Edits to a minibinder against a Cytophagales HTH protein

The target was a putative transcription regulator containing an HTH domain, from Cytophagales.

Target sequence: MKWNKVITTEQEYFKVLKRLDEIFHAHPDTLEGMEAELLVTLVEKWESQNYPIKALDPIDAIKEGMVVKGLKDKDLVEAIGSKSGVSQILNRKRYLTVEMIRRLSDLLNISVEVLIQPYELNGNKELETSH

Starting binder sequence: GVVEEIEALIEEFRRKMDKKLRYLREAVRRLAEAEDEDEREEAIEDIEWILRVMQHMPRGFVVAVERALEDDERRRRGGGRPRR

Here is the predicted structure of the unmutated complex.
């Protein structure tokens, strides 16, 4: 069976995943192998459009960068200004400044675009919205 | 209820993953036993293909569980007040 359309509903997405599970092992030169390739492409398109990867929070990105480079809190002091400042930033008690972002970008090799993204501080008031 | 639905989804995910791992191990074995460049390339292509398919399994599973939870919440609100 061949698929001639894009996935338009989540129910179709699950049906495509089920069919893919049934035929993924088929040789690429067979009709089922060619179908499997189409199905993977359809799944990839649906997922990119409907379940995009969540953007990294700047504080989570900093923590991940520290792990990757083997750095401890003390190693951030020059970028942030003080030991207490490092604690406040990492515990989401203070916002990053533009200068901190530049220094942390260099130190951790993290894009400025990631570090400038908005994030919430711990203990932020709940948004007052019209419910 | 929703607990049984999620447990069924967990079990289905396990079975599907085990199936993918069996085919992956076989492709790796063929790579180890390859005697010429064509056999080696075919085994590598199979490994890469299986990995490409496998990478969509966690997403499908997460979405399925999230929808089961959302559907349960709607049933409790729309059908009156279940006690759970």

Nothing was measured experimentally; all structures and effects on binding were predicted by computation.

Round 1. K20V/W49Y was made on the starting design, which served as the first template (the best design so far). Binder K20 had formed a salt bridge with target D21 and touched F24, while W49 had hydrogen-bonded to the target's F24 backbone and lain against A36, E37 and V40. The pair was predicted to be strongly deleterious. Both new residues touched F24, Y49 kept the backbone bond, and binder R52 gained a hydrogen bond to target T41. Losing the salt bridge, the broad tryptophan surface, or both probably outweighed that gain.

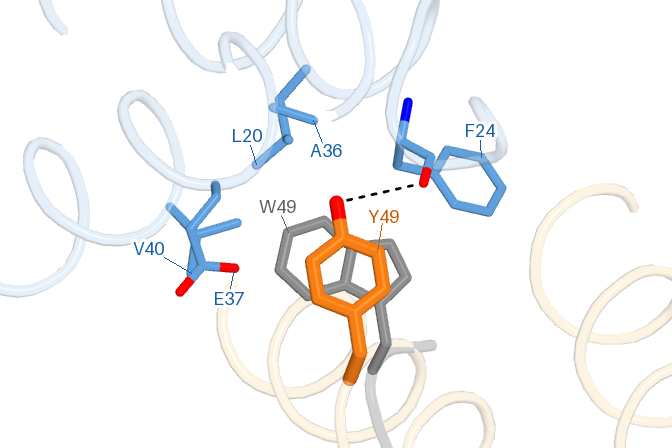
W49Y, with the old side chain in gray, the new one in orange, and target L20, F24, A36, E37 and V40 in blue. Each close-up shows one of several predicted models, with close polar atoms joined by dashes; the text follows the consensus of the predictions, so the two can differ.

Round 2. H56E replaced a histidine that had rested against target V43, E44 and E47 and hydrogen-bonded to both glutamates. The predicted effect was severely deleterious, and the variant could not be placed reliably on the target. A carboxylate facing those acidic side chains would likely have been repelled.

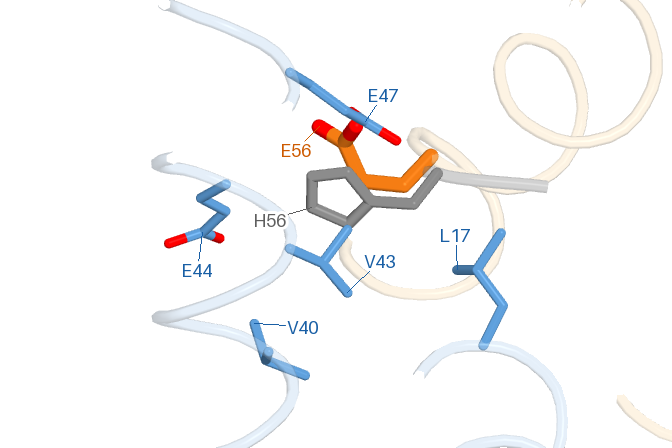
H56E, with the variant overlaid on the template's pose, beside target L17, V40, V43, E44 and E47.

Round 3. Y23Q/A64I changed both binder helices: Y23 in the first had contacted target F24 and H25, and A64 in the second had contacted target F14. Together the edits were predicted to be highly deleterious. No dependable pose emerged, so contacts could not explain the result. Loss of the aromatic ring and crowding by isoleucine were both possible causes.

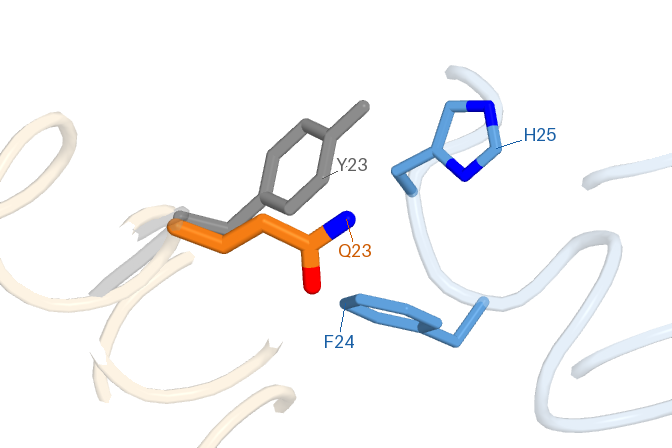
Y23Q, with the variant overlaid on the template's pose, near target F24 and H25.

Round 4. K16R/Y23R put arginines where binder K16 had touched target D21 and Y23 had met target F24 and H25. The prediction was deleterious. Both arginines kept those partners, R16 also reached target K18, and binder K19 added a salt bridge to D21, so no lost contact accounted for the decline. Arginine may have been a poorer match than tyrosine for the target's rings.

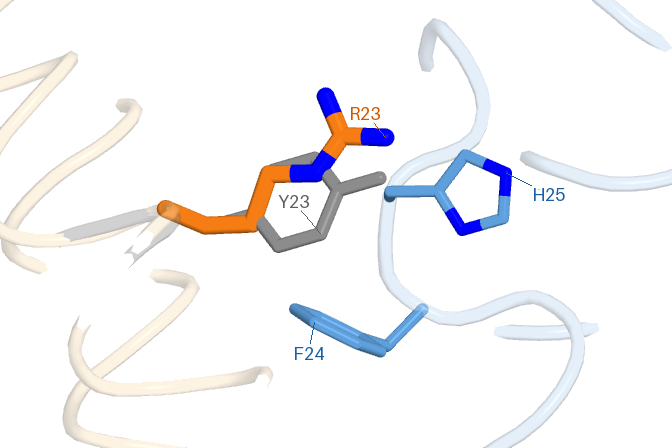
Y23R beside target F24 and H25.

Round 5. W49Y/H56M altered the tryptophan spanning target F24, A36, E37 and V40 and the histidine beside target V43, E44 and E47. This combination was computed to be strongly deleterious. Y49 held on to F24 and V40 but not A36 or E37, and M56 touched V40, V43 and E44 without hydrogen bonds. Binder R52, V53 and G60 also lost their respective contacts with target V40, L20 and Y13. Its recurrence from round 1 made W49Y a suspect, although the edit was not isolated.

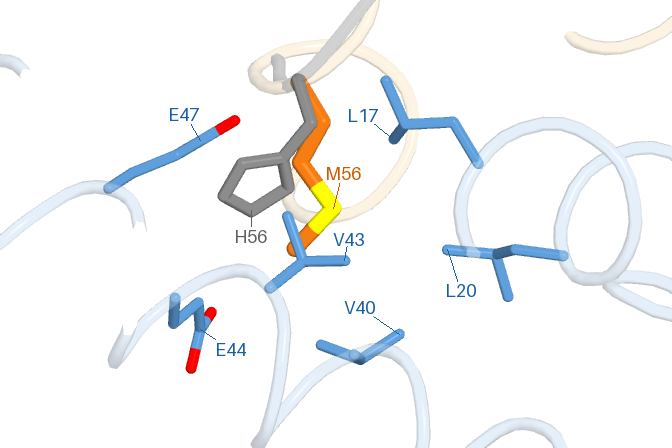
H56M among target L17, L20, V40, V43, E44 and E47.

Round 6. V53Y enlarged a binder valine that had sat against target L20 and F24. On its own, the edit was predicted to be severely deleterious, leaving no trustworthy model of the complex. Tyrosine was probably too large for the hydrophobic space that valine occupied.

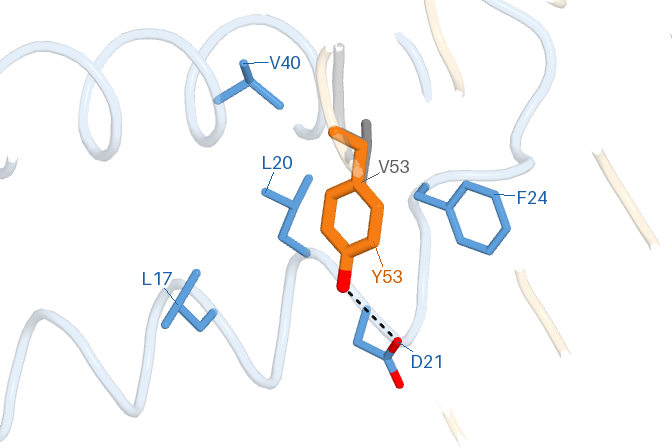
V53Y with target L17, L20, D21, F24 and V40.

Round 7. A64K exchanged the alanine next to target F14 for a long, charged residue. It was predicted to be neutral and was not carried forward. K64 still touched F14, though the hydrogen bond from the binder's G60 backbone to target Y13 disappeared. The flexible lysine could plausibly rest on the ring while keeping its charge in solvent.

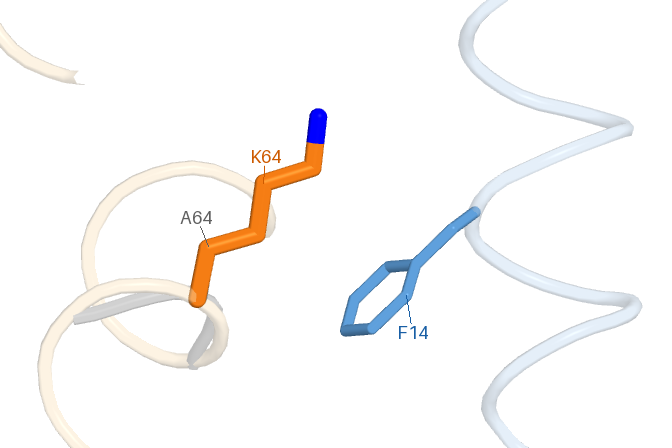
A64K next to target F14.

Round 8. K19R/R52K swapped basic residues. Binder K19 had bonded to the target's D21 backbone and touched F24; R52 had formed salt bridges with target E37 and E44 and lain over V40. The swap came out neutral in the prediction, and the template stayed. R19 kept the backbone bond and traded F24 for a hydrogen bond to target H25, while K52 kept only V40. Either the new bond offset the losses, or positive charge near the glutamates sufficed without steady salt bridges.

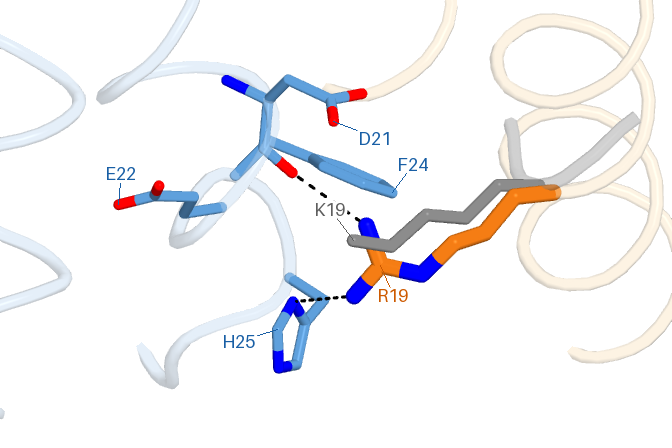
K19R with target D21, E22, F24 and H25.

Round 9. Y23I placed a branched aliphatic residue where tyrosine had met target F24 and H25. A deleterious effect was predicted. I23 reached only F24, binder K19 lost its bond to the target's D21 backbone, and binder R67 no longer packed against target E10. Hydrophobicity alone seemed insufficient at binder position 23.

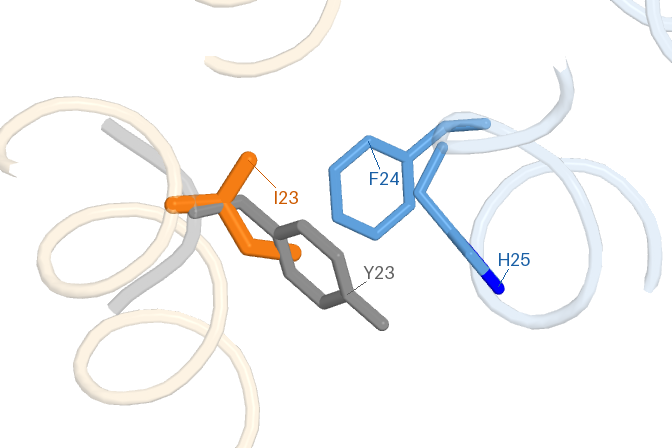
Y23I beside target F24 and H25.

Round 10. Y23F removed only the hydroxyl from the same tyrosine, the neighbor of target F24 and H25. This edit was predicted to be neutral, so the template retained Y23. F23 preserved both contacts. Set beside the isoleucine result, this suggested that the flat aromatic ring mattered and the hydroxyl was dispensable.

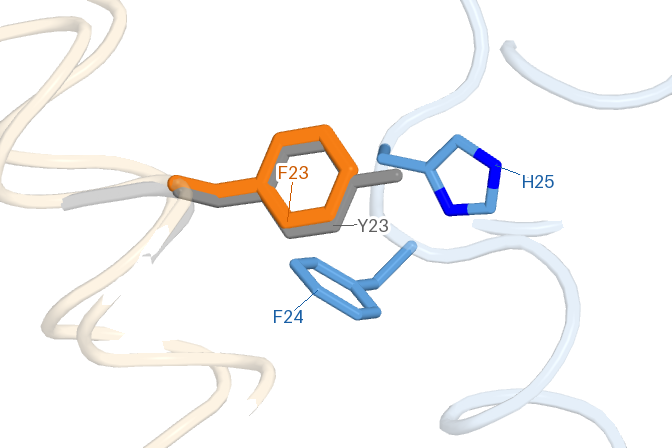
Y23F beside target F24 and H25.

Round 11. D46R/H56L changed an aspartate with no persistent target contact, along with the histidine that had touched target V43 and hydrogen-bonded to E44 and E47. The pair was predicted to be beneficial and became the template. R46 lay against target H25 and hydrogen-bonded to the backbone of H25 and A26, while L56 settled on target V40 and V43. Arginine appeared to extend the interface onto the loop, removing a negative charge near an acidic surface, and leucine offered the valines a nonpolar partner. Their contributions could not be separated.

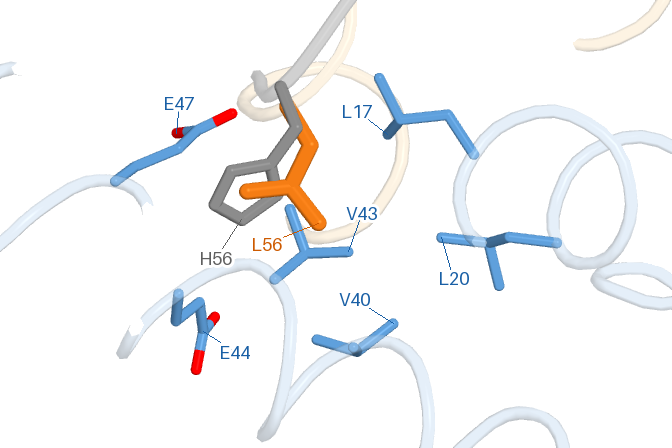
H56L among target L17, L20, V40, V43, E44 and E47.

Round 12. Y23M/R52N, made on the new template, replaced the ring beside target F24 and H25 and the arginine that had contacted target E37, V40 and E44. The computed outcome was highly deleterious, with no reliable binding arrangement. Methionine lacked the aromatic face, and asparagine lacked both reach and charge; either loss could have been responsible.

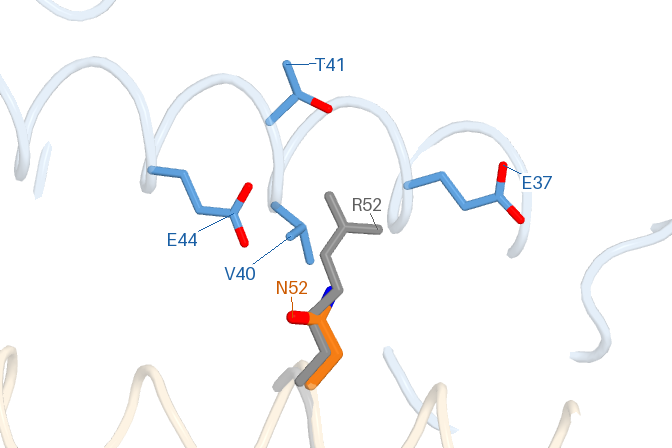
R52N with target E37, V40, T41 and E44.

Round 13. R46K/R52Q replaced the arginine bonded to the target's H25 and A26 backbone and the one that lay over target V40 and paired with E37 and E44. These edits were predicted to be strongly deleterious. K46 kept only the H25 backbone bond, and Q52 touched V40 and hydrogen-bonded to E44 without salt bridges. Since lysine had been tolerated at binder position 52, loss of charge there was a plausible cause, though reduced loop contact may have contributed.

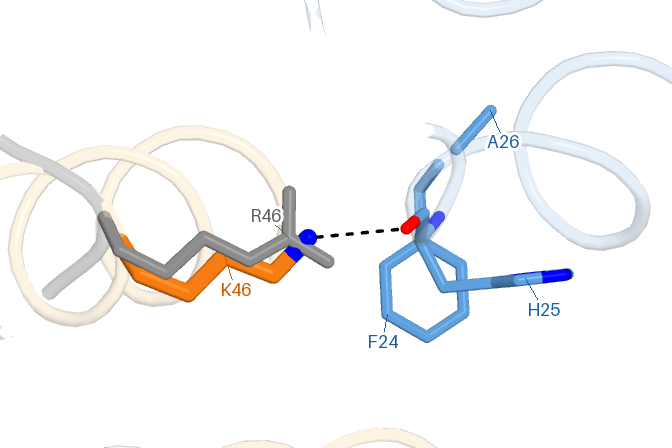
R46K near target F24, H25 and A26.

Round 14. M57F changed a methionine in the binder's second helix that had made no lasting contact with the target. The prediction was beneficial, and the edit joined D46R/H56L in the template. F57 packed against target L17, L20 and D21. The rigid ring probably covered a largely hydrophobic patch that the flexible methionine had left unused.

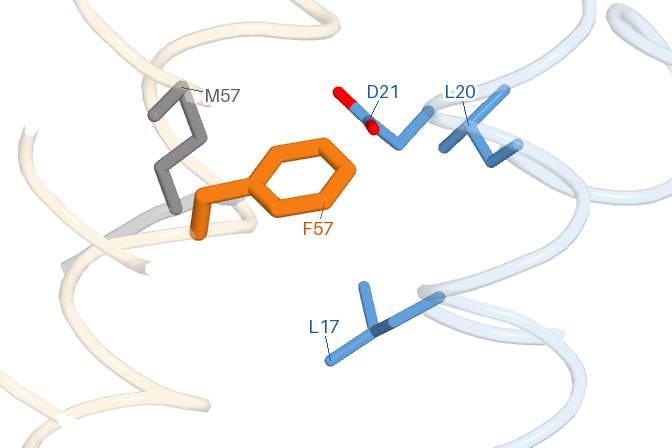
M57F with target L17, L20 and D21.

Round 15. K20W/R46L removed two positive charges. Binder K20 had paired with target D21 and touched F24, and in this template R46 had rested on target H25 and bonded to its backbone. The variant was predicted to be deleterious. W20 kept F24 and hydrogen-bonded to D21, whereas L46 found no stable partner. Binder K19 gained a salt bridge to D21 but left F24. Release of the loop and poorer charge complementarity were both reasonable explanations.

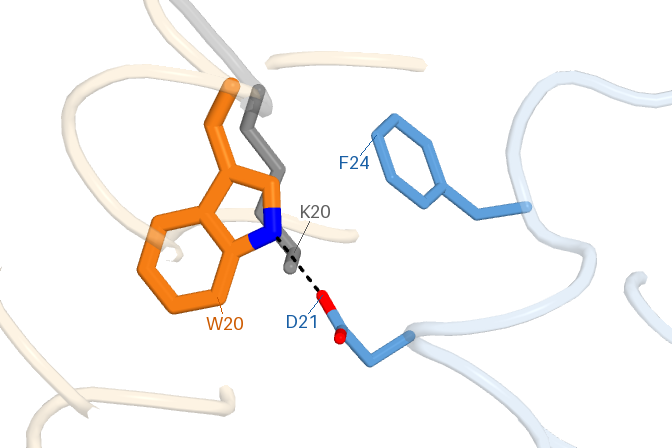
K20W beside target D21 and F24.

Round 16. L9H edited a leucine in the binder's first helix that had no regular contact with the target. Its predicted effect was neutral, and it was not adopted. H9 did not engage the target either, consistent with a position outside the interface.

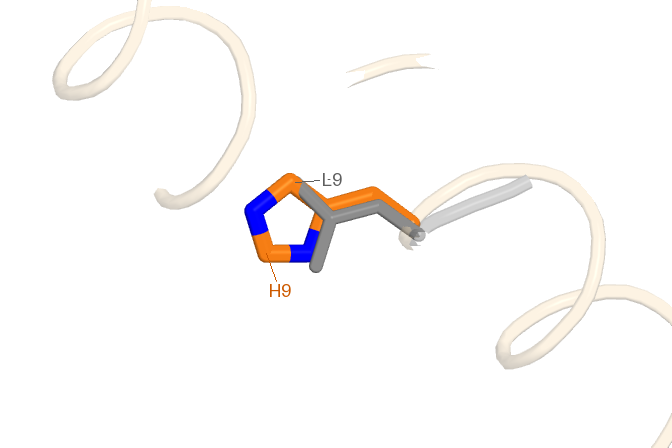
L9H, with no target residue close enough to be drawn.

Round 17. K16R/R52K changed the lysine touching target D21 and the arginine that, in this template, lay on target V40 and formed a salt bridge with E44. The pair was computed to be neutral, leaving the template unchanged. R16 still touched D21, and K52 kept V40 without the salt bridge. As in round 8, a long cationic side chain seemed sufficient at binder position 52. The tolerance of K16R here also pointed to Y23R as the likelier liability in round 4.

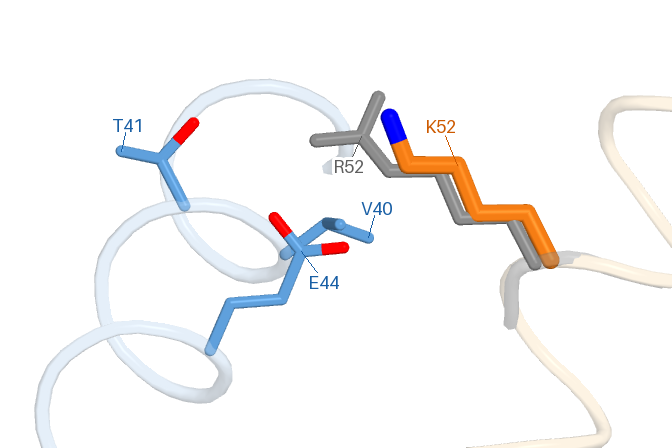
R52K with target V40, T41 and E44.

Round 18. F57R/V63R introduced arginines where binder F57 had covered target L17, L20 and D21 and V63 had met target E10, F14 and Y51. A severely deleterious effect was predicted. R57 only grazed L17, whereas R63 kept the valine's partners and added a salt bridge to E10. Binder R59 left target Y51, touched I53 and formed a salt bridge with E47. The new ion pairs apparently could not make up for the lost hydrophobic packing at binder position 57, although a cost from V63R could not be excluded.

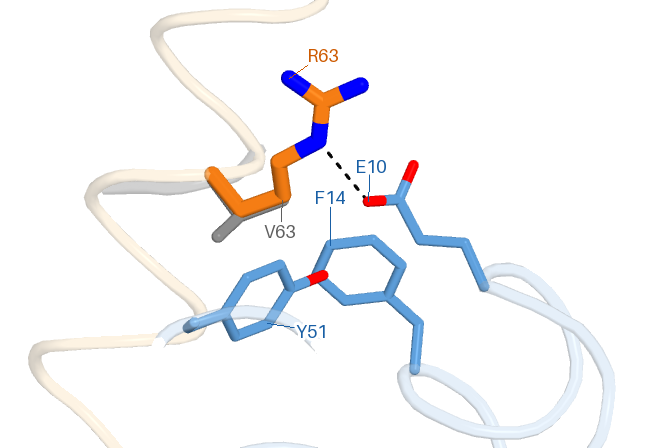
V63R among target E10, F14 and Y51.

The best design overall was the template from round 14, carrying D46R/H56L/M57F. Relative to the start, these edits together were predicted to be strongly beneficial, and the interface was modelled with confidence.

Final binder sequence: GVVEEIEALIEEFRRKMDKKLRYLREAVRRLAEAEDEDEREEAIERIEWILRVMQLFPRGFVVAVERALEDDERRRRGGGRPRR

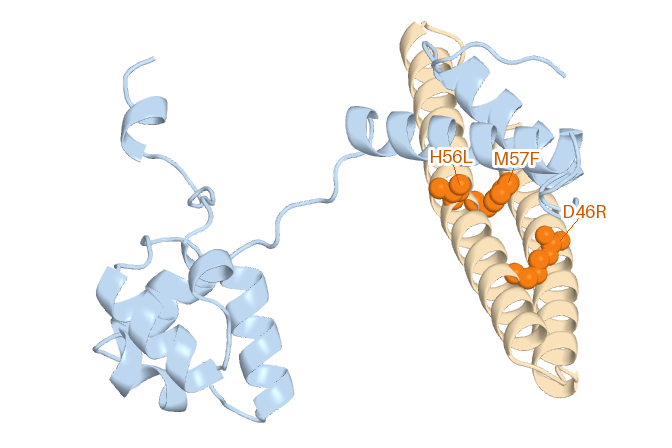
The final complex, with the target in pale blue, the binder in pale orange, and the side chains changed by D46R/H56L/M57F as orange spheres.

The predictions favored a binder with a closely fitted hydrophobic center and a positively charged rim. The clearest gain came from phenylalanine at binder position 57, against target L17 and L20. Around it, the favored design had a small valine at 53 against target L20 and F24, leucine at 56 against target V40 and V43, and tryptophan at 49 reaching from the target's F24 backbone to V40. The evidence for leucine and tryptophan came only from paired edits. Binder position 23 did best with an aromatic ring, tyrosine or phenylalanine, against target F24 and H25.

At the rim, again judging from paired edits, the predictions favored arginine at binder position 46 for the target's H25 backbone, lysine at 20 for target D21, and arginine or lysine at 52 near target E44. Binder positions 16 and 19 appeared to accept either basic residue, and 64 accepted lysine. The clearest things to avoid in the binder were an acid at 56, a bulky ring at 53 and loss of the ring at 23. Combined edits also argued against a charge at 57, a smaller ring at 49 and an uncharged amide at 52.